Client: The target is a Roadblock/LAMTOR2 domain-containing protein: MPRGRKRRVKTMNVKKLTNATKILKEDLGEALIATDIWATQDGQSIVGINTQPQACALFNRITNYLAEALKASGFPELGRYYFIDLAENHMVVIIPLGTYQWGILLDTTKMQLGLLLNVVLPNALTAFTEAAAE

The starting antibody Fv, numbered sequentially along its heavy (H:) and light (L:) chains, is: VH: QVKLVESGGGVVQPGRSLRLSCEASGFTLKDFNMHWVRQAPGKGLEWVAVIWLFGDITYYADSVKGRFTISRDNSKNTVFMQMDSLRAEDTAVYYCHRLRNLIKNYFDYWGQGTLVTVSS VL: DIQMTQSPSTLSASVGDRVTITCRASQFISDQLAWYQQKPGKAPKLLIYKASNLHSGVPSRFSGSGSETHFTLTISSLQPDDVATYYCQENFRTPWTFGQGTKVEIK

This is the structural model for those sequences.
């Protein structure tokens, strides 16, 4: 029997992840309601701004379901991120990155979609990928 | 008005089992994370277990893993804790605790507690 | 697991004194910290949630501050009704660890 990989949670650079969330806050200003970076394994937050532990667990489950459904259906697998438009002028953006996920809750009345797609998310992806590397 | 009532405590010998119940009224159980917290006589508070509002996701303190099982029946508005292989160190008052962390709101309610005594 | 260290373990003060209790987390917990008051024979009662938010019905002499790993509960003017044991609890990652408690007494 192949042994399940004993995965010690690597010493993450919490400082780098915290800095990534600060950059996100600077980019989004008042449009940012809450953000968390959490572990895929248990859906529990590692760092964040106005952290929402229940939302971490919820969206961790949604991401895992989406990934499994796409794979099982033969559809292209989940890409770099997805959005959910929500009632009351809210939107959530989820960036899954292997053993981590980054969730972003936005006020859509204070956000420009072009800025989000062309500046904010590219910056967030770069920062997240660099922080999650080793 | 919110109310939590724990029951099922008592005196048992080591190695035996008990099942605790926590009946909720004044709110809909399925919308909340529900916790058990215990307090040994003369000691501080110790978190024991949680069942999350969605998917019956559960987490346990290391001291009870494999022996205790938290569950809920939303149709009866009741949370349970099955306690197997009880030990003397499990002697405590067990509180049922409701906590919901909404973006704007934070709600907290505790039951009155039920005493579990594990002794020879 | 996150370790929560409260200080002091016991605190004696006079009515009217300003009282400060500290709670330190062994790792980042954002602002996910609650303060509870417990009187003998009673269930705990929430005072402060998310480090600094006063729970409904709690007297305004109670306040909380801090973030990340260092937190304080302050009673601006101690009253006889405040004699109790106070606990901090992190609500960031399971297990949701309590501090060991601070017993507050009147001199």
């Amino acid at each position: 029997m192949p042994r399940g990989r004993k995965r010690r949670v690597k010493t993450m650079n919490v400082k780098k992840l915290t800095n990534a969330t600060k950059i996100l806050k600077e980019d989004l200003g008042e449009a940012l309601i809450a953000t968390d970076i959490w572990a895929t394994q248990d859906g529990q937050s590692i760092v964040g701004i106005n952290t929402q532990p229940q939302a971490c667990a919820l969206f961790n489950r949604i991401t895992n379901y989406l990934a499994e459904a796409l794979k099982a259906s033969g559809f292209p697998e989940l890409g770099r991120y997805y959005f959910i438009d929500l009632a009351e002028n809210h939107m959530v953006v989820i960036i899954p990155l292997g053993t981590y996920q980054w969730g972003i809750l936005l006020d859509t009345t204070k956000m420009q979609l072009g800025l989000l797609l062309n500046v904010v998310l590219p910056n967030a992806l770069t920062a997240f990928t660099e922080a999650a590397a080793e | 008005q919110v109310k939590l009532v724990e029951s099922g405590g008592g005196v048992v010998q080591p190695g035996r089992s008990l099942r605790l119940s926590c009946e909720a009224s004044g709110f809909t159980l399925k919308d909340f994370n529900m916790h058990w917290v215990r307090q040994a006589p003369g000691k501080g508070l110790e978190w024991v277990a949680v069942i999350w509002l969605f998917g019956d996701i559960t987490y346990y303190a290391d001291s009870v893993k494999g022996r205790f099982t938290i569950s809920r029946d939303n149709s009866k508005n009741t949370v349970f804790m099955q306690m197997d292989s009880l030990r003397a160190e499990d002697t405590a008052v067990y509180y049922c605790h409701r906590l919901r962390n909404l973006i704007k709101n934070y709600f907290d309610y505790w039951g009155q507690g039920t005493l579990v005594t594990v002794s020879s | 697991d996150i370790q929560m260290t409260q200080s002091p373990s016991t605190l004696s003060a006079s009515v009217g004194d300003r009282v400060t209790i500290t709670c330190r987390a062994s790792q980042f917990i954002s602002d996910q910290l609650a303060w509870y008051q417990q009187k003998p024979g009673k269930a705990p009662k929430l005072l402060i949630y998310k480090a600094s938010n006063l729970h409904s019905g709690v007297p305004s002499r109670f306040s909380g501050s801090g973030s990340e790993t260092h937190f304080t509960l302050t009673i601006s003017s101690l009253q006889p009704d405040d004699v109790a044991t106070y606990y901090c609890q992190e609500n960031f990652r399971t297990p949701w660890t309590f501090g060991q408690g601070t017993k507050v007494e009147i001199k």

Consultant: Every structure and outcome here is a computational prediction rather than a laboratory measurement.

Client: The first trial changes L:phenylalanine 92 to alanine, in CDR-L3. What happens?

Consultant: That is expected to reduce affinity. Neither version settles into a reliable pose, so no contact can explain the loss. The starting design stays.

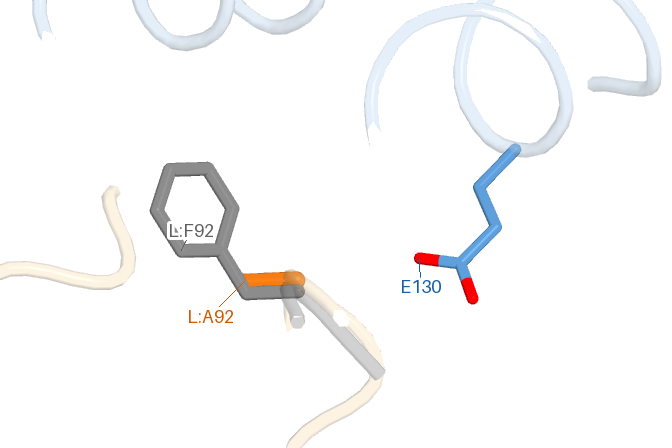
L:Phe92 to alanine near target Glu130, with the old binder overlaid on the new pose, the old side chain gray, the new one orange and the target blue. Each close-up shows one of several predicted models, with close polar atoms joined by dashes; a bond that most other predictions lack is treated as absent in the text.

Client: What about L:serine 30 to aspartate, in CDR-L1?

Consultant: It is expected to enhance affinity, making this the best design so far. Where the placement was uncertain with serine, L:Asp30 now rests against target loop residue Thr51 and hydrogen-bonds to its backbone and side chain. A carboxylate can accept bonds from both an amide and a hydroxyl, which may anchor the antibody.

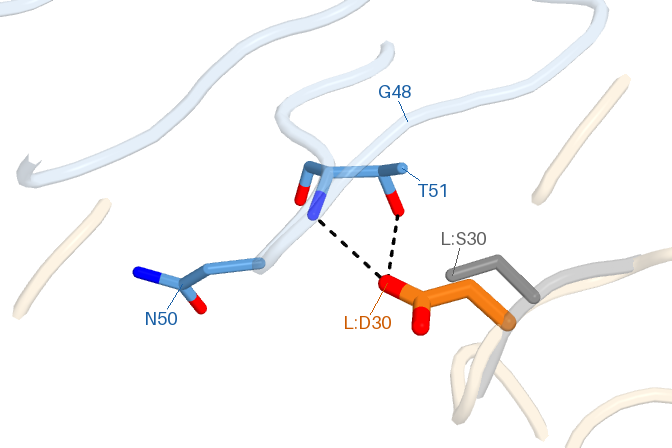
L:Ser30 to aspartate, with target Gly48, Asn50 and Thr51.

Client: Keeping that aspartate, how does L:phenylalanine 92 to isoleucine fare?

Consultant: It is expected to hurt badly. In the best design so far, L:Phe92 lies against target Ser45, Ile46 and Thr51; with isoleucine, there is no dependable pose. Greasiness alone seems insufficient, and the patch probably needs the ring's reach and flat face.

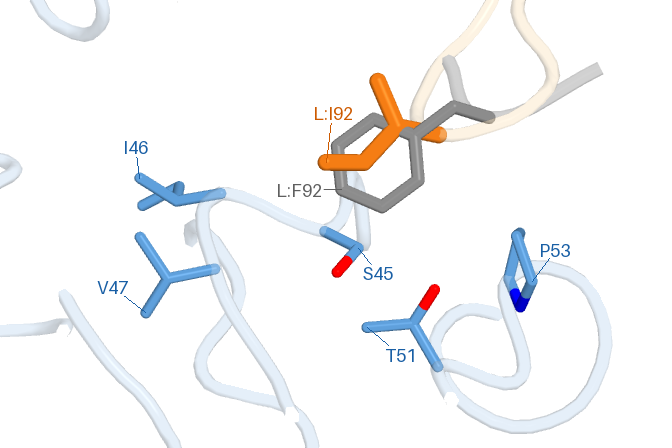
L:Phe92 to isoleucine, with target Ser45, Ile46, Val47, Thr51 and Pro53.

Client: Next come H:leucine 53 to asparagine, in CDR-H2, and H:isoleucine 103 to leucine, in CDR-H3.

Consultant: Together they are expected to help, and both are carried forward. Position H:53 has no consistent target contact with either residue. H:Leu103 keeps the isoleucine's packing on target Gln52 and adds a hydrogen bond from its own backbone, while L:Thr94 stops packing on target Gln44. Moving the side-chain branch outward may let the loop settle better, but neither mutation can be credited alone.

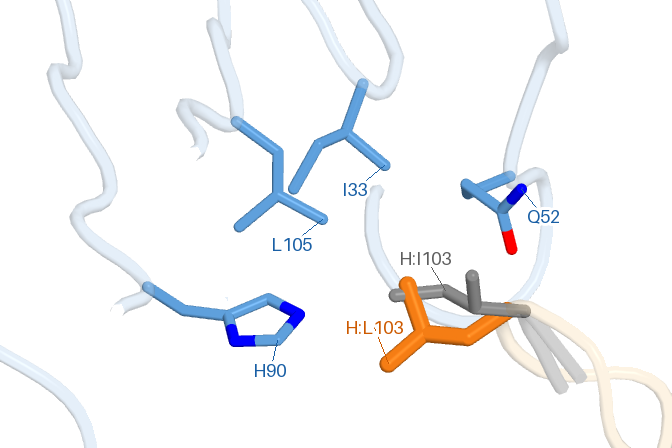
H:Ile103 to leucine, with target Ile33, Gln52, His90 and Leu105.

Client: And H:tyrosine 59 to lysine with L:phenylalanine 92 to serine?

Consultant: Expect a large drop in affinity. H:Tyr59, in CDR-H2, had hydrogen-bonded to the target's Asp42 backbone and to Gln44, and packed against that glutamine. Flexible lysine and small serine remove two rings from the same target loop, and the pose becomes uncertain. Either could be responsible.

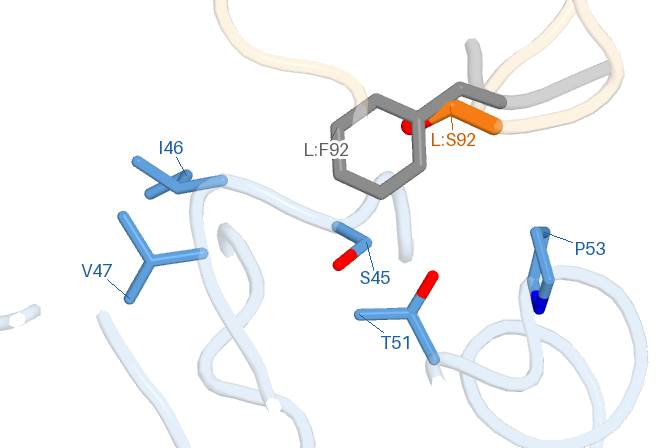
L:Phe92 to serine, with target Ser45, Ile46, Val47, Thr51 and Pro53.

Client: Suppose we change H:asparagine 101 to arginine and L:phenylalanine 28 to leucine.

Consultant: The pair is expected to hurt. In CDR-H3, the backbone bond from H:Asn101 to target Gln54 disappears, and arginine finds no lasting partner. In CDR-L1, L:Phe28 had covered Val47 on a target strand, whereas leucine only grazes target Thr18. Nearby, L:Asp30 gains a bond to the target's Asn50 backbone, but L:Gln32 trades a Thr51 hydrogen bond and Pro53 packing for packing on Thr51. The new contacts apparently fail to compensate.

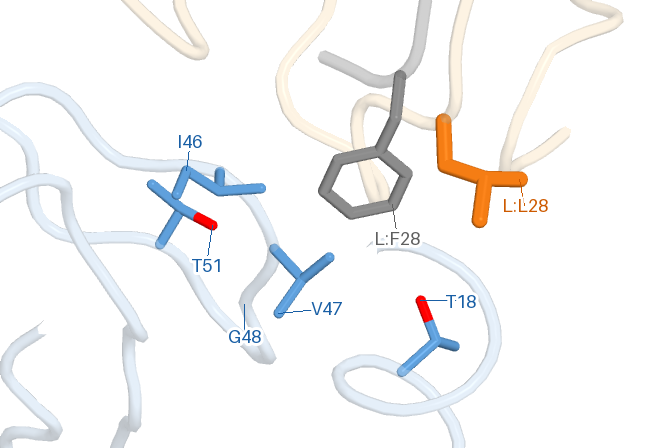
L:Phe28 to leucine, with target Thr18, Ile46, Val47, Gly48 and Thr51.

Client: What of H:tryptophan 52 to leucine plus L:phenylalanine 92 to alanine?

Consultant: Affinity is expected to fall sharply, and the antibody has no clear placement. H:Trp52, in CDR-H2, had lain against Gln54 and Ala57 on a target helix. Both replacements offer less surface for packing, though the result resembles the earlier ones at L:92 and says little about the tryptophan itself.

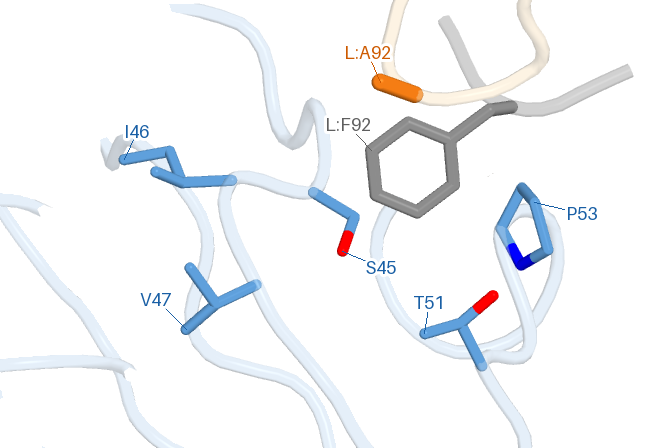
L:Phe92 to alanine, with target Ser45, Ile46, Val47, Thr51 and Pro53.

Client: How about L:threonine 94 to tyrosine on its own, in CDR-L3?

Consultant: This is expected to reduce affinity. Threonine bonds to target Gln44 through both backbone and side chain; tyrosine keeps the backbone bond but swaps the other for packing. H:Tyr59 also loses its bond to Gln44, H:Asn33 its bond to target Gln54, and H:Phe54 its contact with target Leu58. The ring may be too bulky here, nudging the heavy chain out of place.

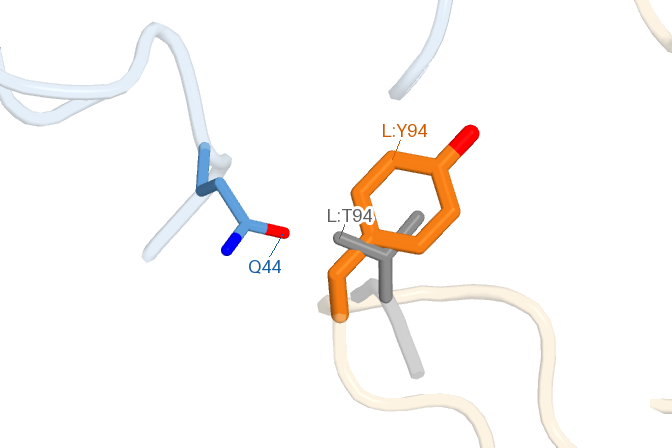
L:Thr94 to tyrosine, with target Gln44.

Client: And H:tryptophan 52 to leucine with L:threonine 94 to phenylalanine?

Consultant: They are expected to hurt severely. H:Leu52 still touches target Gln54 but loses Ala57. L:Phe94 keeps the backbone bond to target Gln44 and packs on Gln44, Pro53 and Gln54, but has no hydroxyl for the second bond. The heavy chain gains contacts with the target helix, yet L:Asp30 loses all hold on Thr51. Extra packing seems a poor exchange for those hydrogen bonds.

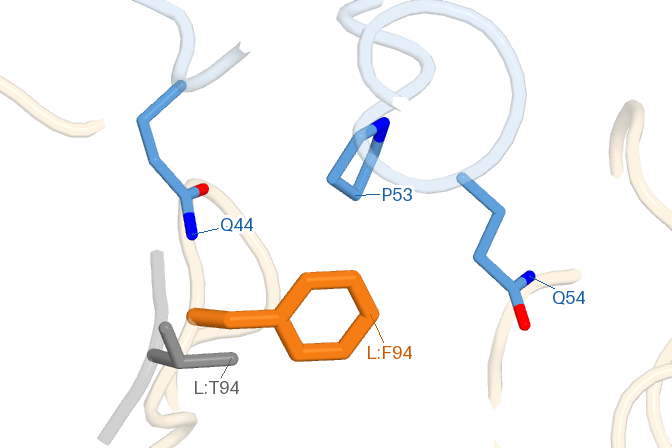
L:Thr94 to phenylalanine, with target Gln44, Pro53 and Gln54.

Client: The next trial pairs H:phenylalanine 54 to methionine with L:aspartate 30 to tyrosine.

Consultant: Lower affinity is expected. H:Phe54, in CDR-H2, had packed on target Leu58, while methionine merely brushes Arg61, which H:Asp56 now leans on. L:Tyr30 lies against target Val47 and Thr51 without the aspartate's hydrogen bonds. L:Phe28 also leaves Val47, perhaps displaced by the new ring, and H:Asn33 loses its bond to target Gln54. Either mutation could account for the decline.

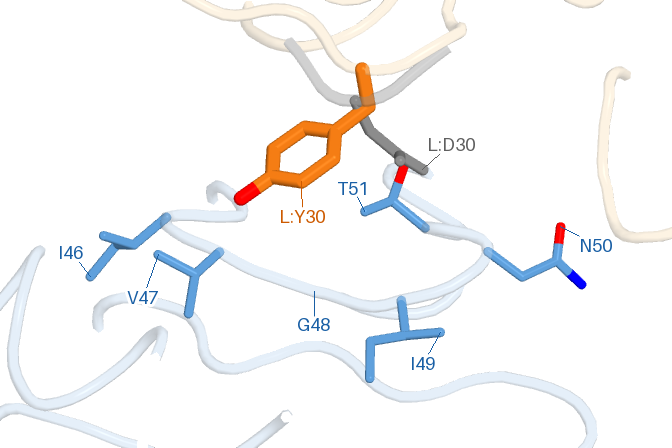
L:Asp30 to tyrosine, with the target stretch from Ile46 to Thr51.

Client: What about H:phenylalanine 54 to tyrosine and L:aspartate 30 to glutamate?

Consultant: These too are expected to hurt. H:Tyr54 preserves the contact with target Leu58, and L:Glu30 keeps the Thr51 bonds while reaching target Ile49 and the Asn50 backbone. H:Trp52 and L:Phe92 gain some packing. However, L:Gln32 now only rests on Thr51, losing its bonds there and its contact with Pro53. The longer acid may disturb its neighbor, although the tyrosine's share is unknown.

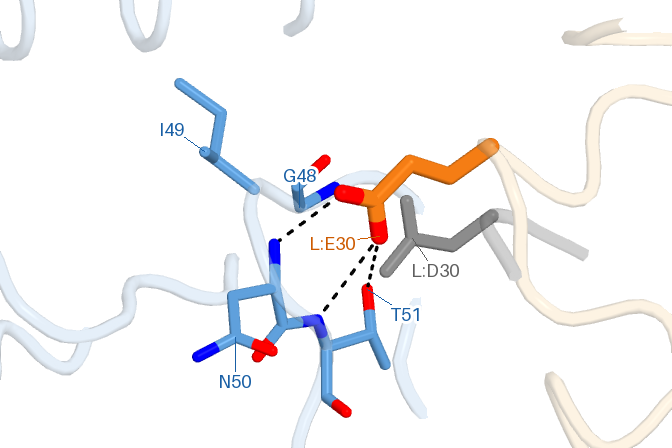
L:Asp30 to glutamate, with target Gly48, Ile49, Asn50 and Thr51.

Client: And H:tyrosine 59 to methionine alongside L:aspartate 30 to histidine?

Consultant: A steep loss of affinity is expected, with no trustworthy pose remaining. Methionine lacks the hydroxyl for bonding to target Asp42 and Gln44, and histidine is a poor mimic of the carboxylate at Thr51. Two polar anchors probably give way together.

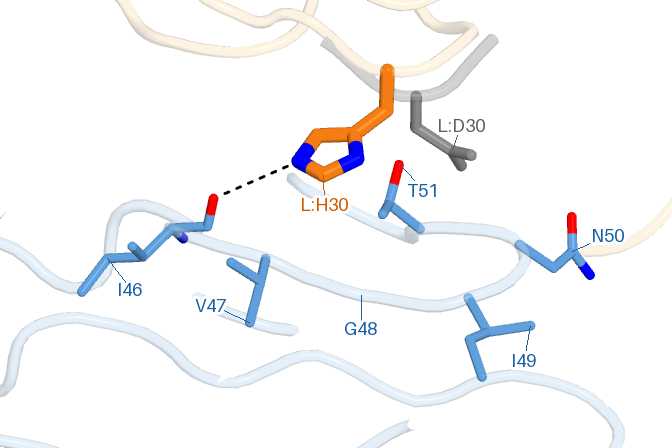
L:Asp30 to histidine, with the target stretch from Ile46 to Thr51.

Client: Now take H:glycine 55 to aspartate, in CDR-H2, with L:asparagine 91 to leucine, in CDR-L3.

Consultant: This combination is expected to enhance affinity and becomes the best design so far. Glycine had only skimmed target Arg61. H:Asp55 forms a salt bridge with it, hydrogen-bonds to Tyr65 one helical turn along, and packs against both. Position L:91 makes only glancing contact with target Pro53 before and after. The acid is the likelier contributor, since it complements a positive charge and a hydroxyl, but it is not tested alone.

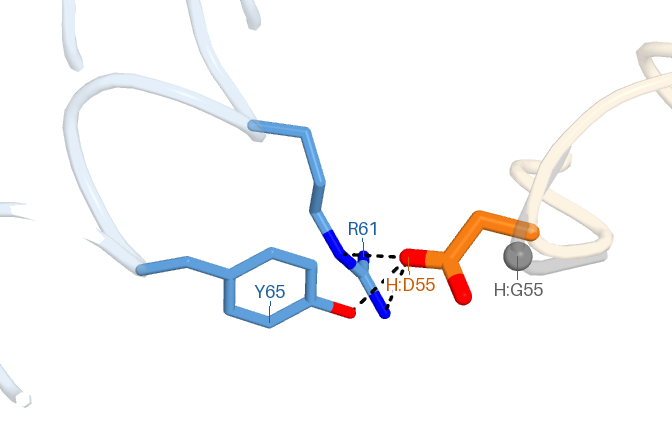
H:Gly55 to aspartate, with target Arg61 and Tyr65.

Client: From there, what do H:lysine 104 to tyrosine and L:threonine 94 to tyrosine do?

Consultant: They are expected to reduce affinity. Neither residue at H:104, in CDR-H3, stays in contact with the target. L:Tyr94 retains the backbone bond and packing at target Gln44, but again forfeits the side-chain bond, and H:Tyr59 again loses its own bond there. H:Phe54 slips off target Ala57, and H:Leu103 loses its bond to Gln52. This fits the earlier suggestion of crowding at L:94.

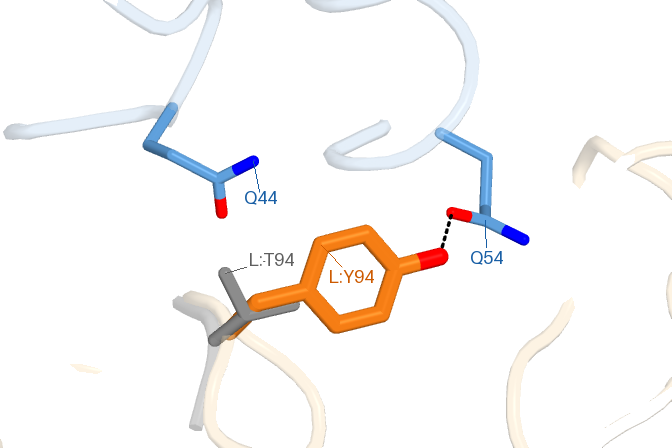
L:Thr94 to tyrosine, with target Gln44 and Gln54.

Client: What if L:phenylalanine 92 to alanine accompanies L:threonine 94 to tyrosine?

Consultant: That is expected to hurt greatly. The pose becomes unreliable once both the ring against target Ser45, Ile46 and Thr51 and the threonine beside Gln44 are replaced. Earlier designs with L:Tyr94 still held a pose, so losing L:Phe92 is probably the larger problem.

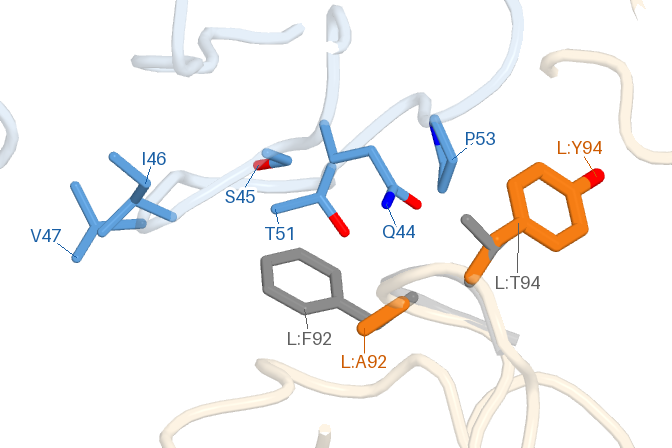
L:Phe92 to alanine and L:Thr94 to tyrosine, with target Gln44, Ser45, Ile46, Val47, Thr51 and Pro53.

Client: And L:aspartate 31 to glutamate, in CDR-L1?

Consultant: Affinity is expected to stay about the same, so the aspartate remains. Neither acid engages the target consistently, which may be why extra length matters little here.

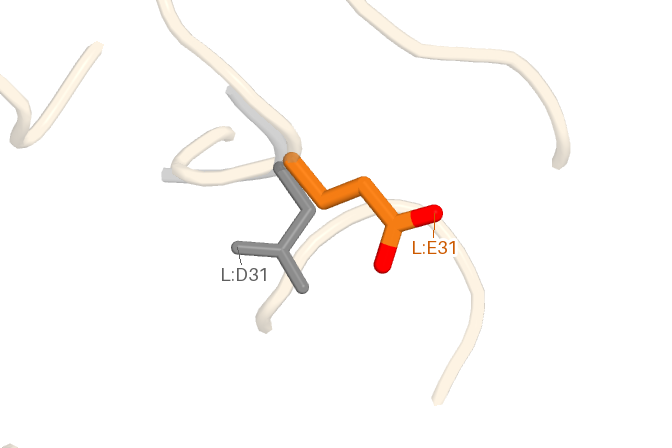
L:Asp31 to glutamate, with no target residue close enough to draw.

Client: How about H:tryptophan 52 to phenylalanine with H:aspartate 55 to glycine?

Consultant: The expected effect is reduced affinity. H:Phe52 still packs on target Gln54 and Ala57, but glycine gives up the salt bridge to Arg61 and the bond to Tyr65, and H:Phe54 loses Ala57. That supports a role for the aspartate, though the smaller ring may also cost something.

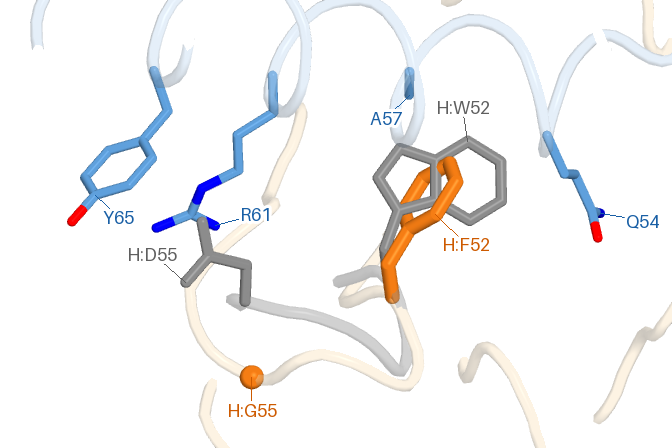
H:Trp52 to phenylalanine and H:Asp55 to glycine, with target Gln54, Ala57, Arg61 and Tyr65.

Client: Which design is best overall?

Consultant: The one carrying L:Asp30, L:Leu91, H:Asn53, H:Asp55 and H:Leu103. It is expected to bind much more strongly than the start, although confidence in its modelled interface is only moderate.

Its sequence is: VH: QVKLVESGGGVVQPGRSLRLSCEASGFTLKDFNMHWVRQAPGKGLEWVAVIWNFDDITYYADSVKGRFTISRDNSKNTVFMQMDSLRAEDTAVYYCHRLRNLLKNYFDYWGQGTLVTVSS VL: DIQMTQSPSTLSASVGDRVTITCRASQFIDDQLAWYQQKPGKAPKLLIYKASNLHSGVPSRFSGSGSETHFTLTISSLQPDDVATYYCQELFRTPWTFGQGTKVEIK

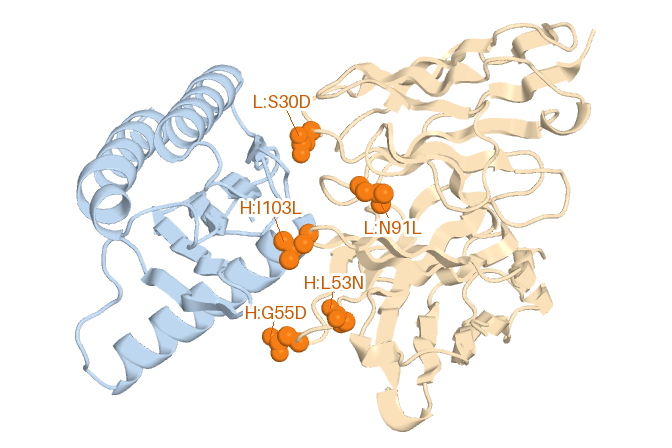
The whole final complex, with the target pale blue, the binder pale orange and side chains that differ from the start as orange spheres.

Client: So what does this target want from a binder?

Consultant: The predictions favor an aromatic ring at L:92 against target Ser45, Ile46 and Thr51, with short polar partners nearby: L:Asp30 and L:Gln32 for Thr51, and L:Thr94 for Gln44. H:Tyr59 also bonds to Gln44, L:Arg93 forms a salt bridge with target Asp42, and L:Phe28 covers Val47.

Along the target helix, they favor rings at H:52 and H:54 over Gln54, Ala57 and Leu58, and an acid at H:55 facing Arg61 and Tyr65. H:Asn33 and H:Asn53 bond to Gln54, and the H:Leu103 backbone to Gln52 just before the helix. Much of this rests on paired mutations or modelled contacts alone.

The predictions most clearly argue against shrinking L:Phe92 or putting a ring at L:94. More tentatively, they discourage replacing L:Asp30 or H:Tyr59, and trading well-placed hydrogen bonds for extra packing.